User: The target is a CBM20 domain-containing protein from Opitutae, possibly just one domain of it: MPAVKSTAPRPVLTEITAAVDVGFGNTLYLRGEGPGLSWEKGIPLACVSSERWLVTVGETNKPVVCKFLINDLTWSTGEDYVVAPGSSVVLSPTF

The starting design is an antibody Fv: VH: QVQLQQSGAELVKPGASVKLSCKASGYGSPFPYVNWVRQRPEQGLEWIGWIDPDNGKTQYNEKFKGKATLTTDTSSSTAYMQLSRLTSEDSAVYFCARGIGSYNRLYWGQGTLVTVSA VL: DIVMTQSPATLSVTPGDRVSLSCRASQSIELGLHWYQQKSHESPRLLIKYAAILLSGIPSRFSGSGSGSDFTLSINSVEPEDVGVYYCQNTKNGNRTFGAGTKLELK

Modelled complex:
Amino acid sequence: MPAVKSTAPRPVLTEITAAVDVGFGNTLYLRGEGPGLSWEKGIPLACVSSERWLVTVGETNKPVVCKFLINDLTWSTGEDYVVAPGSSVVLSPTF
Amino acid sequence: QVQLQQSGAELVKPGASVKLSCKASGYGSPFPYVNWVRQRPEQGLEWIGWIDPDNGKTQYNEKFKGKATLTTDTSSSTAYMQLSRLTSEDSAVYFCARGIGSYNRLYWGQGTLVTVSA
Amino acid sequence: DIVMTQSPATLSVTPGDRVSLSCRASQSIELGLHWYQQKSHESPRLLIKYAAILLSGIPSRFSGSGSGSDFTLSINSVEPEDVGVYYCQNTKNGNRTFGAGTKLELK
């Protein structure tokens, strides 16, 4: 009889939605600390709508620390965003 | 790598004012918020306030409003704190520190001793 | 203002002990809690940011946990060089207030 596959916990990823309009033709980027993130080069967020951007950060047990950039050039204002590991949040960066 | 150099010790009389400086030695990267912290003899750390050198925005601990005034000179990468109407309760070491922010380079200055004595 | 309460005020330890230092905020600060170490006659040093992120160059015996209003700094095997005062700091909403500190000393 084949071994019954146990119900392993599914990975819980950190989801970040940015609610912002950065203008036609621009792309929103994320830099920070977390799986797949660095402060030196941003990763693009997926454009869901004109005012919604989405990115998923890999599995971690540490807070995700980040800021946003337009075209990986123009930083969002203010302090870093800190996102609990495994959570799903909506952030509203300004530029 | 990036260092904060603070001005030298001050010996002043009650009622006087003093202006302390905190110079960043380093690169042309965006200069993060500068925090100021007081530590009186045998006491803990007291946050005074911070200043954003990019736009001059400040936030003060309410205890220090009217006592401390924070400014910057971006051309020289220097932050300043003026302390006014000094009393013996203001005798302390005053630190500047980069705030926690977009850079993984949080540093404290070496501190400036201010002694208020008649 | 948010009050940061640290306990104990003083902790006497023997090298090799596992220790925990407590920091409580008077209201939720989410993950906006940071831990500093200050050794005698030195500037404070940031050990842990955002409750649990250990800074580069800090020994792995240090760890942080908690969220909301209750936070813990742990040292899993104290060494003599760990003597000093440990401060927690709140940074929510632009505040930067410190707790009163926990003094770690050798027996």

How does it sit, numbering each chain sequentially?

Advisor: Heavy-chain Y33 lies against target E79, and heavy-chain S102 hydrogen-bonds to target D80. Light-chain L31, Y50 and I53 cover a nonpolar target patch of P63, V65, V82 and A84, while light-chain K49 and R96 form salt bridges with target E33 and E79, respectively. All structures and binding effects here are computed by structure prediction, not measured.

User: The first candidate pairs heavy-chain G101N, in CDR-H3 grazing target D80, with light-chain L31F, in CDR-L1 over target P63, V82 and A84. What happens?

Advisor: Predicted binding is essentially unchanged, so the starting design remains the current lead. N101 still only grazes D80. F31 trades V82 for target P85, and light-chain I53 loses P63, so the ring seems to redistribute contact without adding any.

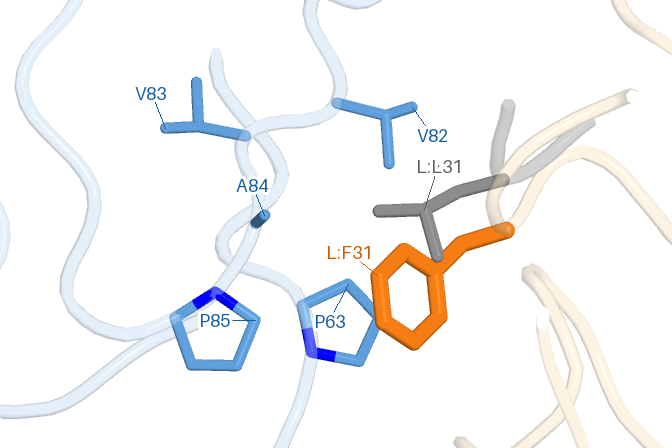
Light-chain L31F near target P63, V82, A84 and P85, with the old side chain gray, the new one orange and target residues blue. Only one of the repeated predictions is pictured each time, with dashes for its possible hydrogen bonds; the text goes by what most predictions agree on, which may be fewer bonds.

User: What about heavy-chain G101H with light-chain T91V, where the CDR-L3 threonine brushes target E79?

Advisor: The pair is predicted to stabilize the complex and becomes the current lead. H101 rests against target W39 and hydrogen-bonds to D80, while V91 still just brushes E79. A small polar ring plausibly suits neighboring aromatic and acidic residues, though either mutation could contribute.

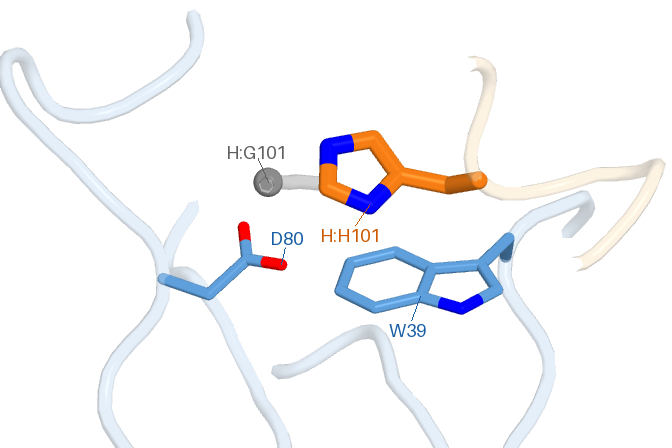
Heavy-chain G101H beside target W39 and D80, with the old binder overlaid on the new pose.

User: And heavy-chain H101Y, replacing that histidine against target W39 and D80?

Advisor: This is expected to hurt and is dropped. Y101 keeps W39, reaches target W75 and K67, and hydrogen-bonds to K67, while light-chain Y50 gains a bond to D80. Position 101 loses its own D80 bond, which may matter more than those additions.

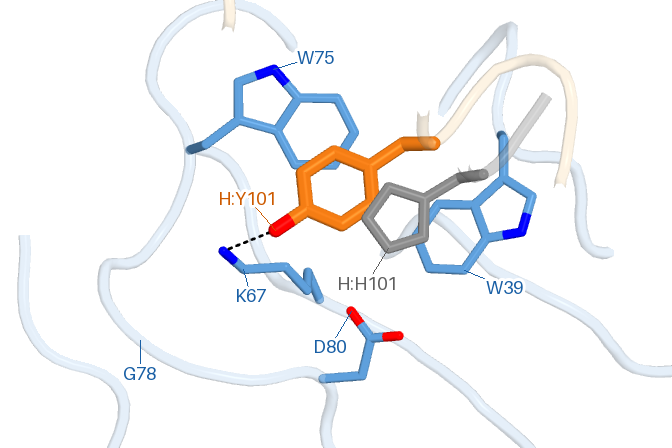
Heavy-chain H101Y among target W39, K67, W75 and D80.

User: Light-chain I53 in CDR-L2 leans on target P63. What does I53L do?

Advisor: It is predicted to improve binding and joins the current lead. L53 touches the same proline, so the contacts don't explain the gain. Branching farther from the backbone may give a better fit.

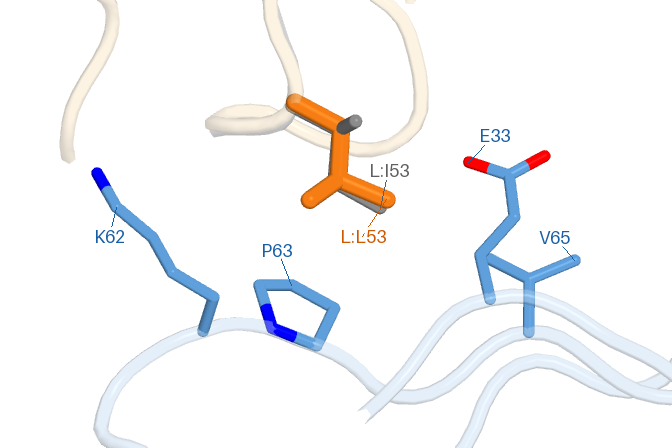
Light-chain I53L near target K62, P63 and V65.

User: Suppose heavy-chain H101L replaces the residue touching target W39 and D80, and heavy-chain N104R replaces one skimming target E33.

Advisor: Together they are predicted to destabilize the complex, and neither is kept. L101 meets target W75 instead, and R104 lies against W39 without pairing with E33. Leucine's side chain cannot hydrogen-bond to D80, a likely cost, although the arginine may share responsibility.

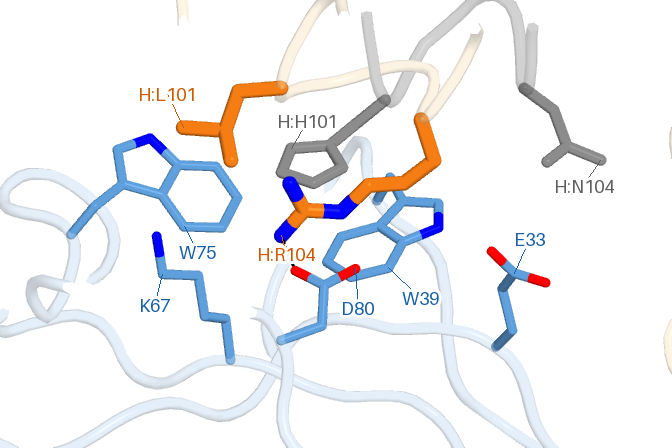
Heavy-chain H101L and N104R near target E33, W39, W75 and D80, with the old binder overlaid on the new pose.

User: Light-chain Y50 in CDR-L2 covers target V65 and V82. How does Y50V fare?

Advisor: Predicted binding is severely impaired, so tyrosine stays. V50 touches V82 and P63 but loses V65. Valine is probably too small to span both target valines as the flat ring does.

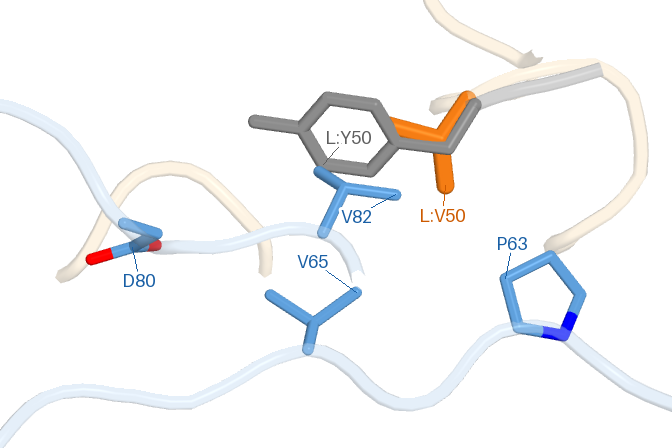
Light-chain Y50V beside target P63, V65 and V82.

User: What about light-chain K49N, at the framework lysine paired with target E33?

Advisor: It is expected to hurt badly and is discarded. The prediction no longer settles on a reliable binding arrangement, so new contacts can't be described. Asparagine is shorter and neutral, which suggests that the salt bridge helps anchor the antibody.

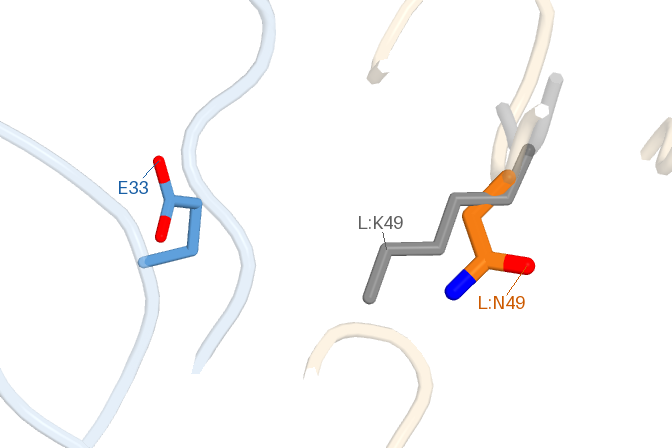
Light-chain K49N with target E33.

User: Next are light-chain Y50W, over target V65 and V82, and light-chain A52G, at the edge of target K62 and P63.

Advisor: This candidate is predicted to impair binding, so the current lead stands. W50 holds V82 but loses V65, G52 only skims K62, and light-chain L31 loses V82. The larger ring may fit the patch poorly, or glycine may loosen the loop.

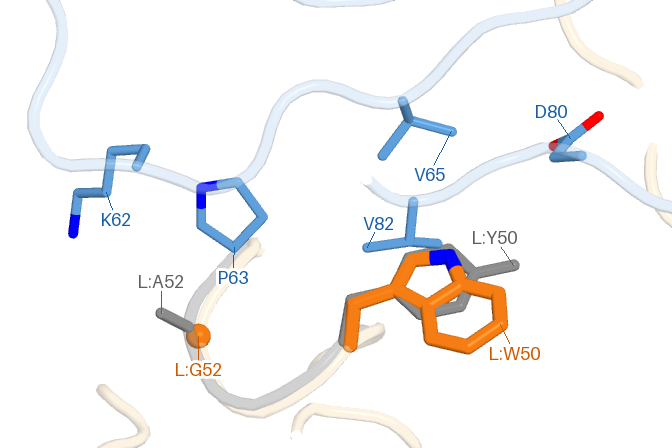
Light-chain Y50W and A52G near target K62, P63, V65 and V82.

User: How about heavy-chain Y33R, in CDR-H1 against target E79, with light-chain L53V, against target P63?

Advisor: The complex is predicted to be strongly destabilized, and both are set aside. R33 touches E79 and adds a salt bridge to it, while V53 keeps P63. The contacts alone don't explain the loss. Light-chain R96 already pairs with E79, so another positive charge may offer little in exchange for the ring, and the shorter valine may also cost something.

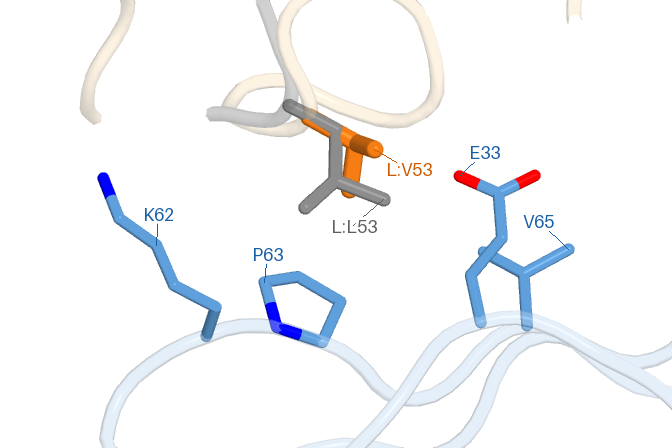
Light-chain L53V near target K62, P63 and V65.

User: What if heavy-chain H101P, at the target W39 and D80 contact, comes with light-chain A52S, bordering target K62 and P63?

Advisor: That is expected to hurt a great deal, so neither carries forward. P101 has only glancing contact with W39 and D80, while S52 sits much as alanine does. Losing histidine's packing and hydrogen bond is the likelier cause, and proline may also distort CDR-H3.

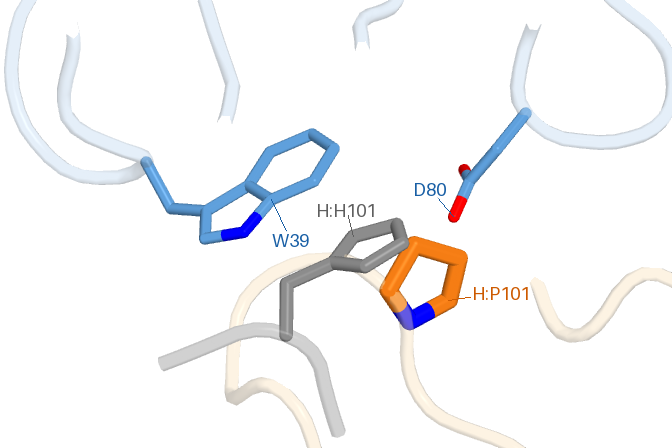
Heavy-chain H101P beside target W39 and D80.

User: Heavy-chain S102 now only grazes target W39 and E40, and light-chain L31 covers target P63, V82 and A84. What do S102T and L31W do together?

Advisor: They leave predicted binding about level, and the current lead is retained. T102 grazes E40 alone. W31 exchanges V82 for P85, as phenylalanine does, and light-chain L53 shifts from P63 to target K62. Position 31 seems to tolerate large nonpolar groups without an evident benefit.

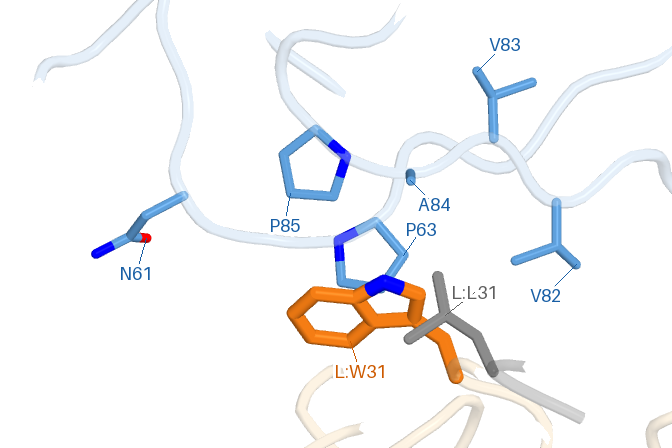
Light-chain L31W near target P63, V82, A84 and P85.

User: And heavy-chain S102Y with light-chain L31Q, replacing those same residues?

Advisor: These are predicted to impair binding sharply and are dropped. Y102 presses against target E40, Q31 keeps only P63, and light-chain L53 gains K62. A polar amide probably covers V82 and A84 poorly, though the bulky tyrosine could also be responsible.

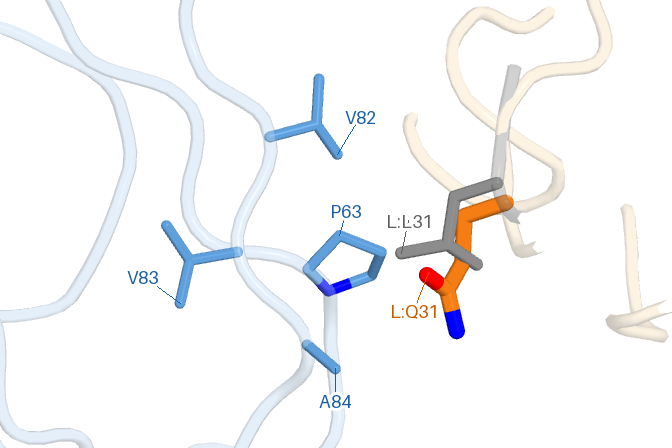
Light-chain L31Q near target P63, V82 and A84.

User: Consider heavy-chain Y33I, against target E79, with heavy-chain N104D, close to target E33.

Advisor: A large destabilization is predicted, so both are left behind. I33 still touches E79, while D104 has no lasting target contact. Aspartate may be repelled by E33, and isoleucine lacks tyrosine's flat face and hydroxyl, but their effects can't be separated.

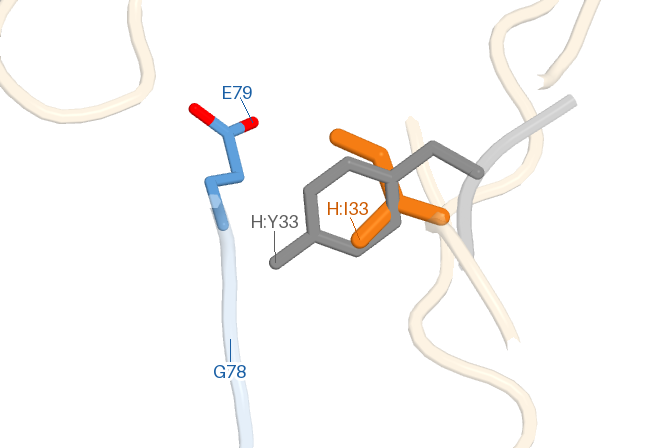
Heavy-chain Y33I beside target G78 and E79.

User: What about heavy-chain P30T, a CDR-H1 position without stable target contact, plus light-chain R96K, at the CDR-L3 salt bridge to target E79?

Advisor: This combination is expected to help and becomes the current lead. K96 preserves the salt bridge, T30 stays off the target, and heavy-chain Y33 gains a hydrogen bond to the backbone of target G78. Removing proline may free CDR-H1 to settle, or the slimmer lysine may make room.

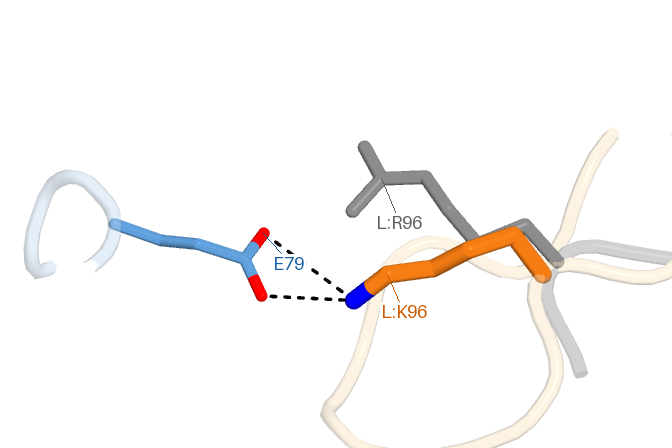
Light-chain R96K with target E79.

User: Heavy-chain Y33 now lies against target G78 and E79 and hydrogen-bonds to the backbone there. What does Y33K do?

Advisor: It is predicted to destabilize the complex, so tyrosine remains. K33 hardly reaches either residue. Along with the arginine and isoleucine candidates, this suggests that the site prefers a hydrogen-bonding ring to positive charge or plain nonpolar bulk.

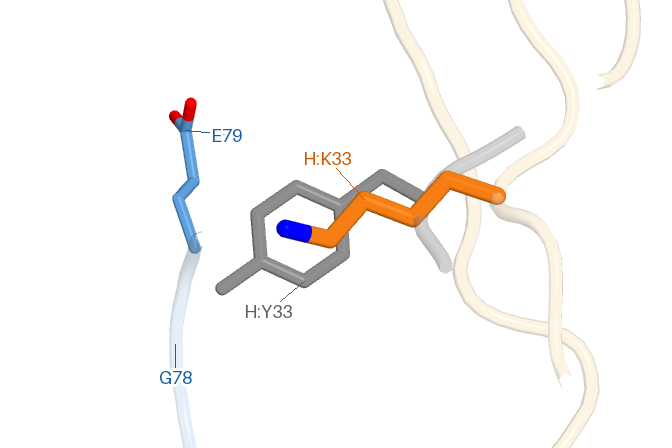
Heavy-chain Y33K beside target G78 and E79.

User: How do heavy-chain F31D in CDR-H1 and light-chain L54S in CDR-L2 fare, when neither old residue consistently touches the target?

Advisor: They are predicted to improve binding, and both enter the current lead. Neither new residue contacts the target steadily, but heavy-chain T30 now rests on target W75. The effect is presumably indirect, perhaps through loop shape, and can't be assigned to one mutation.

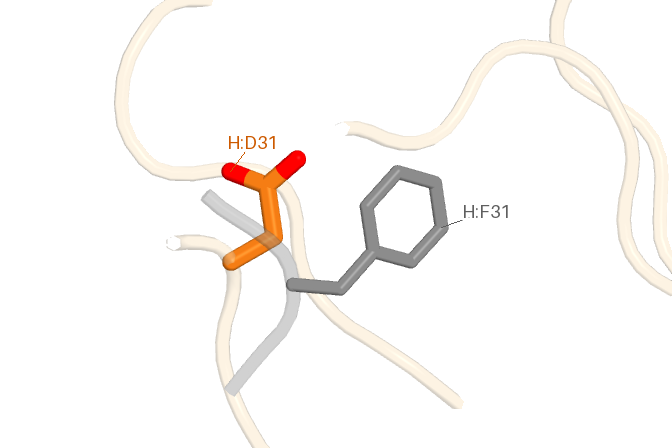
Heavy-chain F31D, with no target residue close enough to be drawn.

User: Which design comes out best overall?

Advisor: It carries heavy-chain P30T, F31D and G101H with light-chain I53L, L54S, T91V and R96K. It has a confidently modelled interface and is predicted to bind far better than the starting design.

Its sequence is: VH: QVQLQQSGAELVKPGASVKLSCKASGYGSTDPYVNWVRQRPEQGLEWIGWIDPDNGKTQYNEKFKGKATLTTDTSSSTAYMQLSRLTSEDSAVYFCARGIHSYNRLYWGQGTLVTVSA VL: DIVMTQSPATLSVTPGDRVSLSCRASQSIELGLHWYQQKSHESPRLLIKYAALSLSGIPSRFSGSGSGSDFTLSINSVEPEDVGVYYCQNVKNGNKTFGAGTKLELK

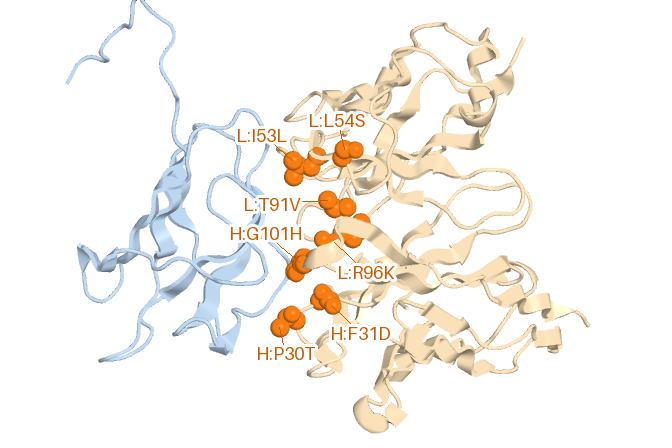
The whole final complex, with the target pale blue, the binder pale orange and side chains that differ from the start as orange spheres.

User: So what does this target want from a binder?

Advisor: The predictions favor nonpolar cover over target P63, V65, V82 and A84, supplied by light-chain Y50, L53 and L31, with aromatics apparently tolerated at 31. They favor positive partners for target E33 and E79, namely light-chain K49 and K96. On the heavy chain, they favor Y33 hydrogen-bonding to the target G78 backbone and H101 bridging target W39 and D80, with T30 adding contact at target W75.

They argue against neutralizing light-chain K49, shrinking light-chain Y50, or replacing heavy-chain Y33 or H101, even when the substitute makes new contacts. On less certain evidence from paired mutations, they also disfavor tryptophan at light-chain 50, a polar residue at light-chain 31, a bulky ring at heavy-chain 102 and a charge at heavy-chain 104.